# Side-chain swaps in a minibinder for sucrase ferredoxin

The target was sucrase ferredoxin from Actinomycetes.

Target sequence: MTVRCSVASEQRGEPLAGTASTVRHFLLLEDPGPWGPEILRSQRLPGPVREPLLHWHRELGVRPLLIRRPGRYLTGPRRVFVINARYGWCETTTVDNLAEVAQFDLDGIVGGAGVGLSAHHEPVLLVCTHGRHDACCAERGRPLAAAIAARWPDLTWESSHLGGDRFAANLLVMPQAHSYGRLTPDEAPDVVADHLAGLLTLPHYRGHCTVPWPEQAAEHALRERLGLREVDAVRVQRLRRDGTLFSVTLSAEGRTYRVDVRHQARPPELLTCHSTVPSGAVNYDLVALTRLN

Starting binder sequence: MKIKYKGKTIEELEKEFADAMKKQGIDPNEDSKFIEIMENFHRGLLGLEIELEQLKSEEEKKEFAKKKDEVIKELYEKLKKLLK

Modelled complex:
């Protein structure tokens, strides 16, 4: 019997804030599946593209994901998105065979350079449904993807593993890579509509994938204290580390704040539905929030 | 059990790079890239320490040693990229 990691995480009261994976670049490859447990070793990927994907991931921090339309529909060329979440852009093309992706030139992506594809100005909504990686993603993610696609069919994609299985269902909003967790089909349309209007839904907000975890946690704490939902309402100014203590200086509403959070290892638990070995999660617990001016 | 790489503890390795950064005029306690790399590594180290406590056979210990060395090698390479 597989222990449902999402239920266990909810029962122990694990916080969502400050849990988004730190990923600044993404490569999204349309493939209807089925997806194996690890996409980079999957028979779904043509041989010629596998080494470039490993290279880009390792050297340039480009996270490859497989994506598909809800319902696994594919009747034509495969969609490809290249996303730079740090600079907030997305470029796209279609290919007849994923092997063509091996010819892409991503060398300038860390510095913000485009990759020579067509600019894509609409959001990309990713819902993790990768059941062979984690049962919670499929069980909670498929209904979520369907609910979102009912309103935004052109924006919505199922994705392979995004991280944070224990927080399923997870939504990642591109190109900026804002991460939400524990979404239900009933909640999702309002959360997505608010996000598209520039408003975060803080009870479900895990963080911004482009910043380190202590900054994510600190920003969330300030937003909660001040009731700040607008996406651009808070700007991180600096991060300072002293052992396990992180001091984050933030500006909001014309004022400057310092938020102190502490790295706290949680007791070992099973963190994925398929794990048989306990693992440790880390939270960044609020220590102090101080207005500086 | 202390995790070591090439005869150095993780604390010694971190201090070595932090000192090298200071010589280049960079405060390691305020450098976002160094902080991120070390925080990612410390979270990964927690996982390795928990896994280590679960090992039972000599074969598992050998495989763990290889895994540990690869993780620390990645840290070392990431930290080297911060220095000129």
């Amino acid at each position: 019997m597989t222990v449902r990691c999402s239920v266990a995480s909810e029962q122990r009261g694990e916080p969502l804030a400050g849990t988004a994976s730190t990923v600044r670049h993404f490569l999204l490859l349309e493939d209807p599946g089925p997806w194996g447990p690890e996409i980079l070793r999957s028979q779904r990927l043509p041989g010629p593209v596998r080494e470039p994907l490993l290279h880009w991931h390792r050297e340039l921090g480009v996270r490859p994901l497989l994506i598909r339309r809800p319902g696994r529909y594919l009747t034509g060329p495969r969609r490809v998105f290249v996303i730079n979440a740090r600079y907030g852009w997305c470029e796209t093309t279609t290919v007849d065979n994923l092997a063509e992706v091996a010819q892409f030139d991503l060398d300038g992506i860390v510095g913000g350079a485009g990759v020579g594809l067509s600019a894509h100005h609409e959001p990309v909504l990713l819902v993790c449904t990768h059941g062979r990686h984690d049962a919670c993603c499929a069980e909670r993610g498929r209904p979520l993807a369907a609910a979102i696609a009912a309103r935004w069919p052109d924006l919505t994609w199922e994705s392979s593993h995004l991280g944070g299985d224990r927080f399923a269902a997870n939504l990642l909003v591109m190109p900026q890579a804002h991460s939400y967790g524990r979404l239900t089909p009933d909640e999702a349309p309002d959360v997505v509509a608010d996000h598209l209007a520039g408003l975060l839904t803080l009870p479900h907000y895990r963080g911004h994938c482009t910043v380190p975890w202590p900054e994510q946690a600190a920003e969330h704490a300030l937003r909660e204290r001040l009731g700040l939902r607008e996406v651009d309402a808070v700007r991180v100014q600096r991060l300072r580390r002293d052992g396990t203590l992180f001091s984050v200086t933030l500006s909001a509403e014309g004022r400057t704040y310092r938020v102190d959070v502490r790295h706290q290892a949680r007791p070992p638990e099973l963190l994925t539905c398929h794990s048989t070995v306990p693992s440790g999660a880390v939270n960044y617990d609020l220590v102090a929030l101080t207005r500086l001016n | 059990m202390k995790i070591k790489y090439k005869g150095k503890t993780i604390e010694e390795l971190e201090k070595e790079f932090a000192d090298a950064m200071k010589k280049q005029g960079i405060d390691p306690n305020e450098d976002s890239k160094f902080i991120e790399i070390m925080e990612n590594f410390h979270r990964g180290l927690l996982g390795l320490e928990i896994e280590l406590e679960q090992l039972k056979s000599e074969e598992e210990k050998k495989e763990f040693a290889k895994k540990k060395d690869e993780v620390i090698k990645e840290l070392y390479e990431k930290l080297k990229k911060l220095l000129k």

All structures and effects on binding described here came from computational prediction, not from laboratory measurement.

## E14D

The E14D mutant was predicted to bind the target no differently from the starting design, which served as the first reference. E14, in the binder's first helix, formed a salt bridge with target R241. Aspartate, shorter by a methylene, kept that bridge, and binder N29 came to rest against the same arginine. Either acid could evidently reach its partner, and the swap was not retained.

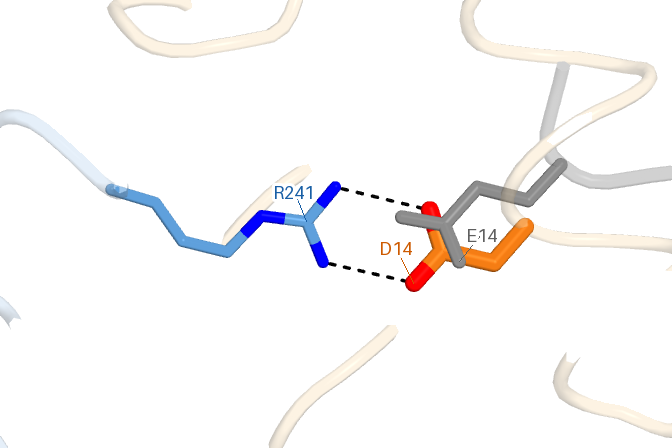
E14D beside target R241, with the old side chain in gray, the new one in orange and target residues in blue. Only one of the repeated predictions is pictured each time, with dashes for its possible hydrogen bonds; a bond that most other predictions lack is treated as absent in the text.

## E39Q

With E39Q, the modelled complex seemed far more loosely bound. In the reference, E39 of the binder's second helix lay against target F246 and Y284 and made hydrogen bonds to target H263 and Y284. The mutant yielded no reliable pose, so its contacts could not be read. Glutamine keeps the shape of glutamate but trades a charged acceptor for a neutral amide. It may have weakened those hydrogen bonds while offering no extra packing in return.

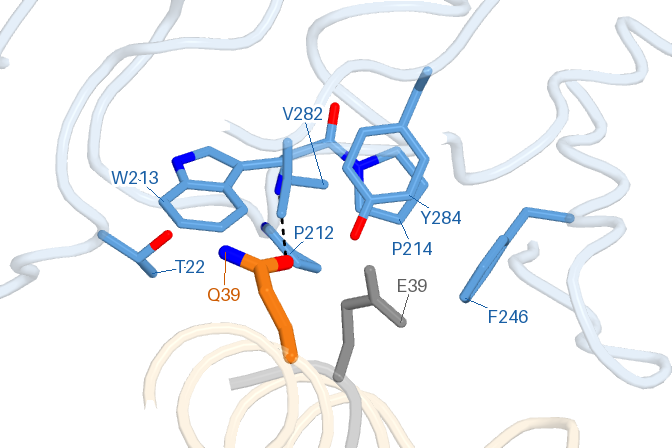
E39Q with target T22, P212, W213, P214, F246, V282 and Y284.

## S32R

Introducing S32R into the binder increased its predicted affinity for the target. The serine, early in the second helix, had made no lasting contact. Arginine reached far enough to form a salt bridge with target E215 and to lie against target L239. It also brought its positive charge near target R24, but the new ion pair and packing apparently outweighed that repulsion. This mutant became the reference.

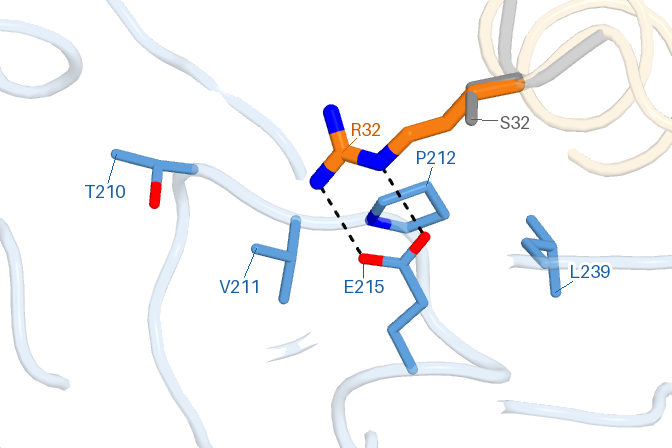
S32R with target T210, V211, P212, E215 and L239.

## E14Y

E14Y was predicted to be probably indistinguishable from the reference. The salt bridge to target R241 gave way to a hydrogen bond from tyrosine, and elsewhere binder N40 gained a hydrogen bond to target T22. A neutral polar partner thus seemed adequate for R241. The reference kept its glutamate.

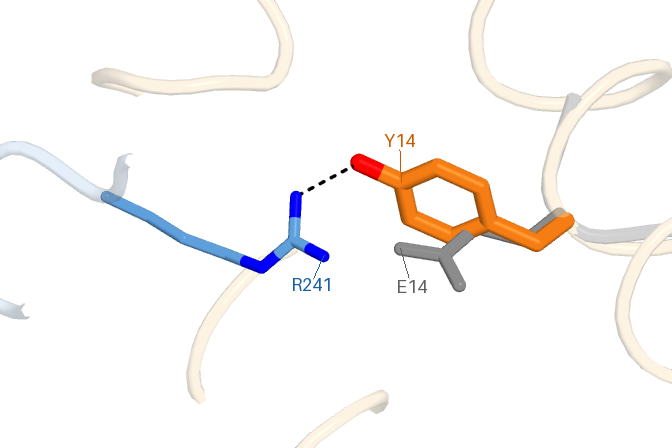
E14Y beside target R241.

## E14F/D27N

For predicted binding, E14F/D27N was very harmful. Binder E14 had paired with target R241, and D27, in the loop after the first helix, with target R240. No trustworthy pose emerged for the mutant. Phenylalanine lacks the hydroxyl of tyrosine and asparagine lacks the charge of aspartate, so the adjacent arginines may have been left with too little polar support. Neither swap was tested alone, and the loss could not be assigned to either.

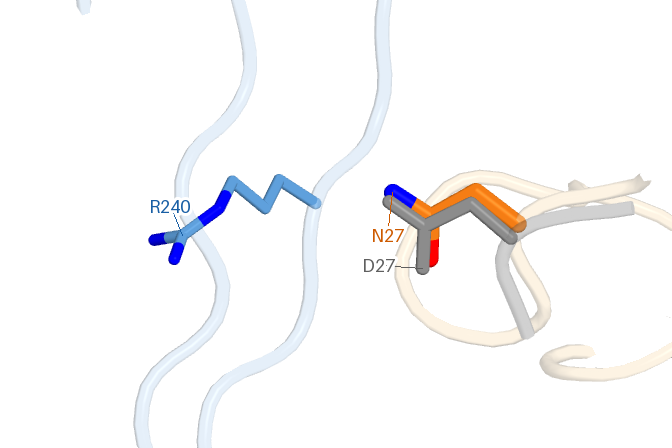
The D27N swap of the double mutant, beside target R240.

## K81M

According to the model, K81M made the binder bind neither better nor worse. K81, in the third helix, had formed a salt bridge with target E59, which methionine only grazed. Meanwhile binder N40 gained a hydrogen bond to target T22, and binder R43 approached the like charge of target R166. The lost bridge probably contributed little, as is common for ion pairs exposed to water. The swap was set aside.

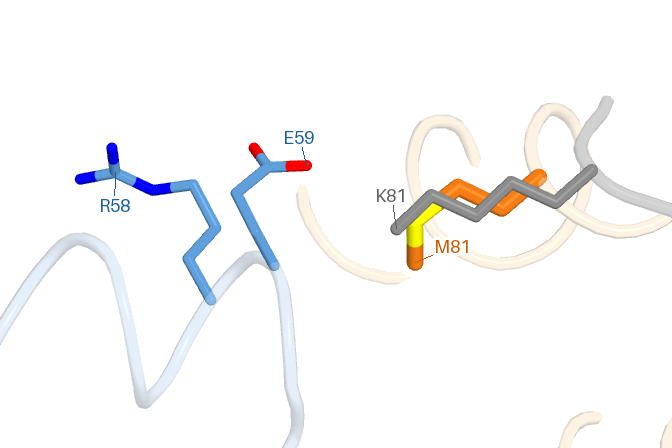
K81M with target R58 and E59.

## R32M

With R32M, the predicted complex seemed more loosely bound. Methionine kept the packing on target L239, added target P212 and removed the repulsion with target R24, but it could not form the salt bridge to target E215. Binder N29 settled against target R240 and R241, while binder I35 lost touch with target F246. Arginine's advantage over both serine and methionine suggested that its charge mattered, beyond its length.

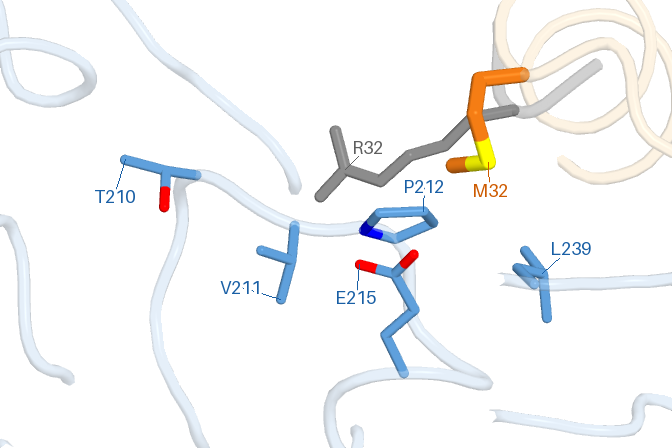
R32M with target T210, V211, P212, E215 and L239.

## N29Y

Introducing N29Y left the computed affinity essentially unchanged. This binder loop residue was hydrogen-bonded to target R241, backbone to backbone. Tyrosine preserved the bond and added packing against R241, to no evident benefit. A main-chain interaction can survive a change of side chain, which may explain the tolerance. Asparagine stayed in the reference.

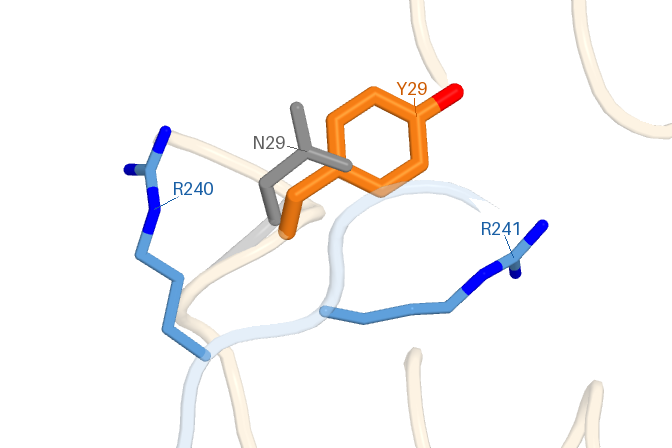
N29Y with target R240 and R241.

## E39W

E39W was expected to bind about as tightly as the reference. Tryptophan gave up glutamate's hydrogen bond to target H263 but still made one to target Y284, and it spread across target T22, P212, W213, P214 and F246.

Neighboring contacts suffered. Binder N40 left target W213, binder R43 left target V282, and the bridge from binder K81 to target E59 disappeared. Binder E36 also came near the like charge of target E215, although binder N29 gained packing on target R241. Broad ring packing seemingly offset these costs, something glutamine could not have supplied. The swap was not carried forward.

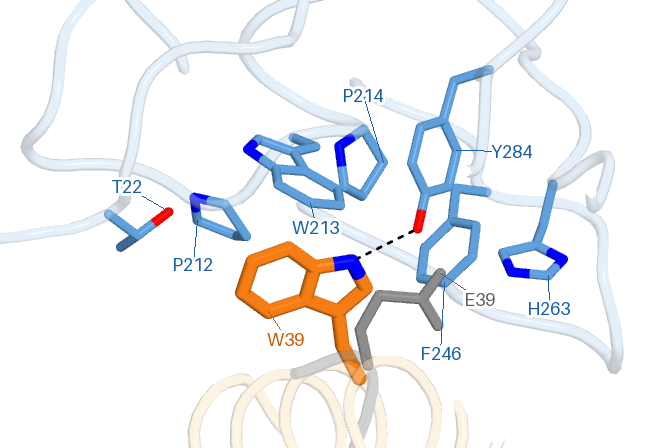
E39W with target T22, P212, W213, P214, F246, H263 and Y284.

## E39Y

In the prediction, E39Y was harmful to binding. Tyrosine packed against target P212, W213, P214, F246 and Y284, but its hydrogen bond went to the backbone of W213, and those to target H263 and Y284 were lost. Binder E36, N40 and R43 lost their packing on target P212, W213 and V282, respectively. Glutamate and tryptophan had both bonded to Y284, so the missing bond may explain why this ring fared worse.

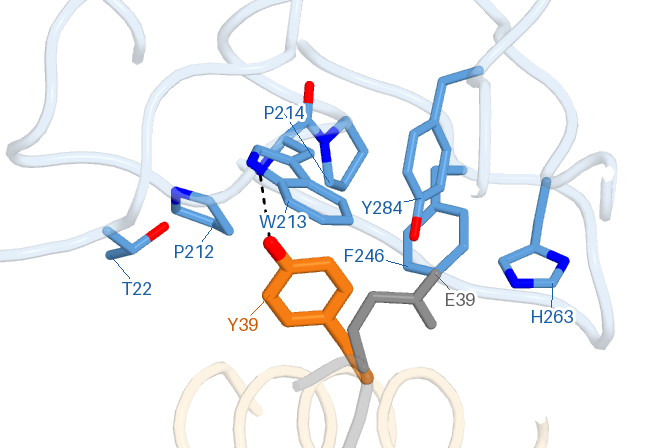
E39Y with target T22, P212, W213, P214, F246, H263 and Y284.

## L46H/E53S

The L46H/E53S mutant was predicted to bind the target better. Both positions lay in the later part of the binder's second helix. In the reference, L46 rested on target G280, whereas histidine covered both G280 and A265. Neither glutamate nor serine at position 53 made a persistent contact. Along the same helix, R43 gained packing on target Y284 and Q54 on target P278.

A flat imidazole may suit a surface formed by such small residues, but an indirect effect of E53S was also possible. The swaps were carried forward together as the new reference.

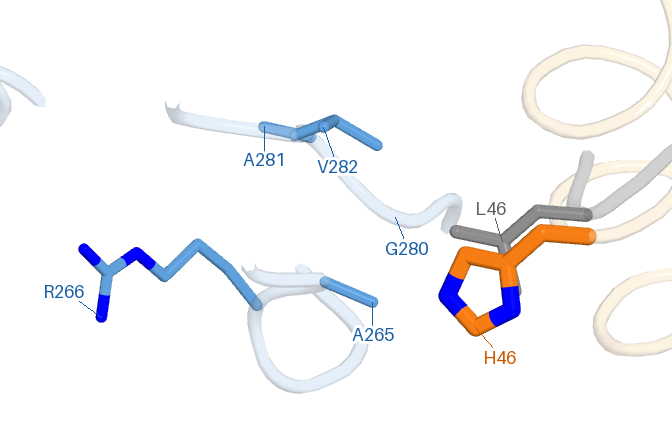
The L46H swap of the double mutant, with target A265, R266, G280, A281 and V282.

## E14D in the S32R/L46H/E53S background

With E14D added to this reference, the modelled complex seemed more tightly bound. Aspartate formed a salt bridge with target R241, as glutamate had, and nothing else was gained or lost. The contacts therefore did not explain the improvement. The same swap had been neutral in the starting design, so its effect may have depended on the surrounding sequence. This mutant became the reference.

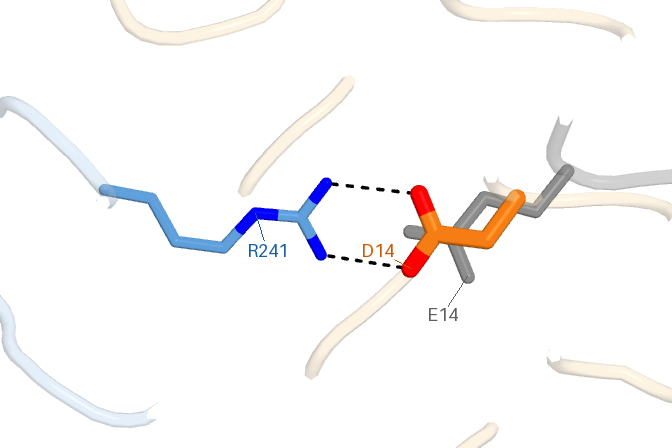
E14D in the new background, beside target R241.

## N40Q

Introducing N40Q left the predicted affinity about where it had been. Like asparagine, glutamine at this second-helix position lay against target W213, and it added a hydrogen bond to target T22. Binder R32 and E39 gained packing on target L239 and W213, respectively, and binder H46 bonded to the backbone of target R266. However, binder I35 lost target R240 and binder R43 lost target Y284. Gains and losses appeared to cancel, and asparagine was kept.

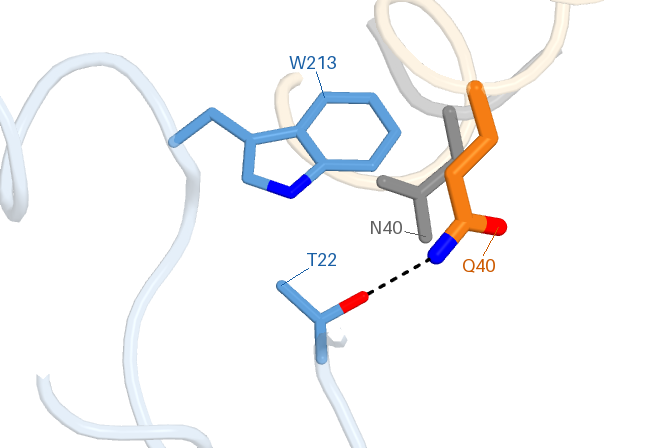
N40Q with target T22 and W213.

## R32D/E39S

R32D/E39S was predicted to be far looser than the reference, and the model could not place it with confidence. Binder R32 had paired with target E215, which an aspartate would be expected to repel. Binder E39 had bonded to target H263 and Y284 and packed on F246 and Y284, a site that serine was probably too short to fill. Both positions had been sensitive to single swaps, but their shares in this loss could not be separated.

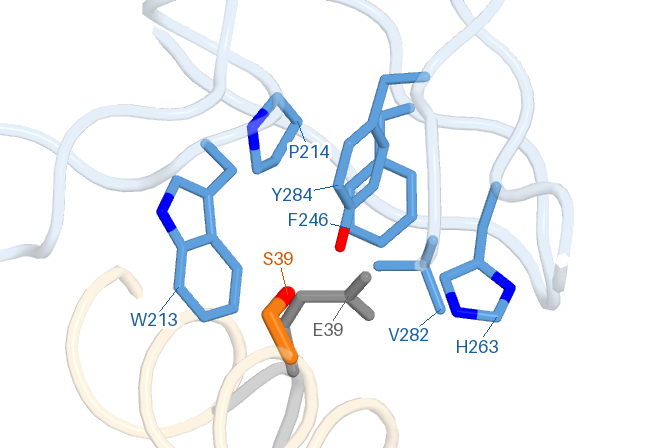
The E39S swap of the double mutant, with target W213, P214, F246, H263, V282 and Y284.

## G47D

For binding to the target, G47D was computed to be harmful. G47, in the binder's second helix, had made a backbone hydrogen bond to target S279. Aspartate found no stable partner, and the binder shifted on the target. Binder R43 gained a hydrogen bond to target S21, and binder H46 bonded to the backbone of target G280 and packed on target A281. In exchange, binder E39 lost its bond to target H263 and its packing on target Y284, and binder N40 left target W213. Glycine probably allowed a close approach that aspartate obstructed. The swap was discarded.

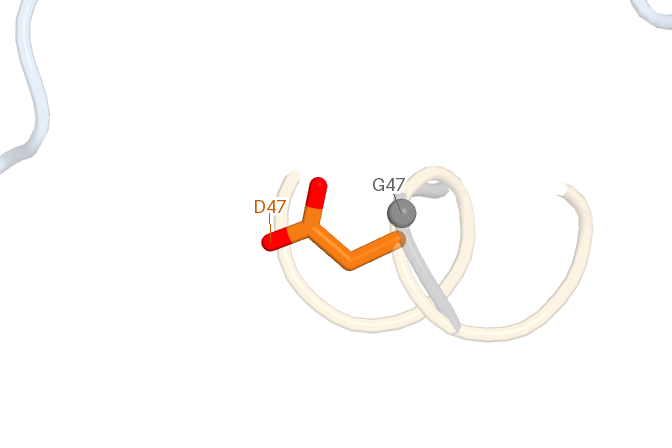
G47D, with the old binder laid onto the new pose and no target residue close enough to be drawn.

## The final design

The best design overall carried E14D/S32R/L46H/E53S. It was predicted to bind far better than the starting design, and its interface was modelled with confidence.

Final binder sequence: MKIKYKGKTIEELDKEFADAMKKQGIDPNEDRKFIEIMENFHRGLHGLEIELSQLKSEEEKKEFAKKKDEVIKELYEKLKKLLK

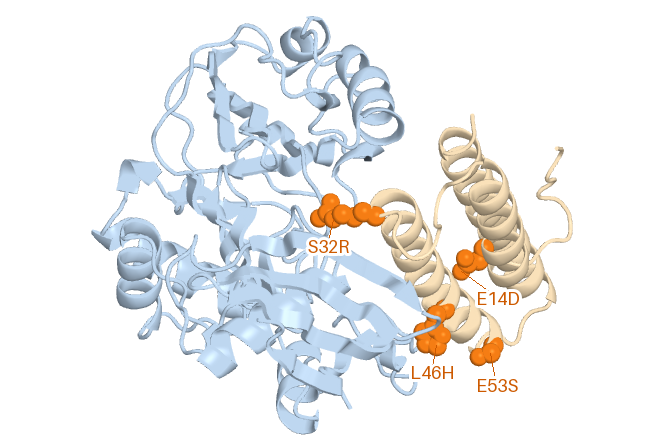
The whole final complex, with the target in pale blue, the binder in pale orange and the side chains that differ from the start as orange spheres.

## What the target wanted from a binder

The predictions favored an acidic face opposite the target's adjacent arginines, with binder D14 meeting R241 and binder D27 and E30 meeting R240. Position 14 also tolerated glutamate or tyrosine, and position 29, bonded through its backbone, accepted tyrosine. The lysine at position 81 appeared dispensable.

The binder's second helix carried most of the interface. Position 32 favored arginine, which reached target E215. Position 39 favored glutamate, bonded to target H263 and Y284, and only tryptophan matched it among the replacements tried. Position 40 took either amide against target W213. Histidine at 46, tested only alongside serine at 53, lay over target A265 and G280, and glycine at 47 bonded to target S279. Binder I35, E36, R43, I50, E51 and Q54 also touched the target but were never varied.

The predictions argued against glutamine or tyrosine at 39, methionine at 32, aspartate at 47, and the combinations E14F/D27N and R32D/E39S. Added contacts did not reliably improve predicted binding, particularly when neighboring residues lost theirs.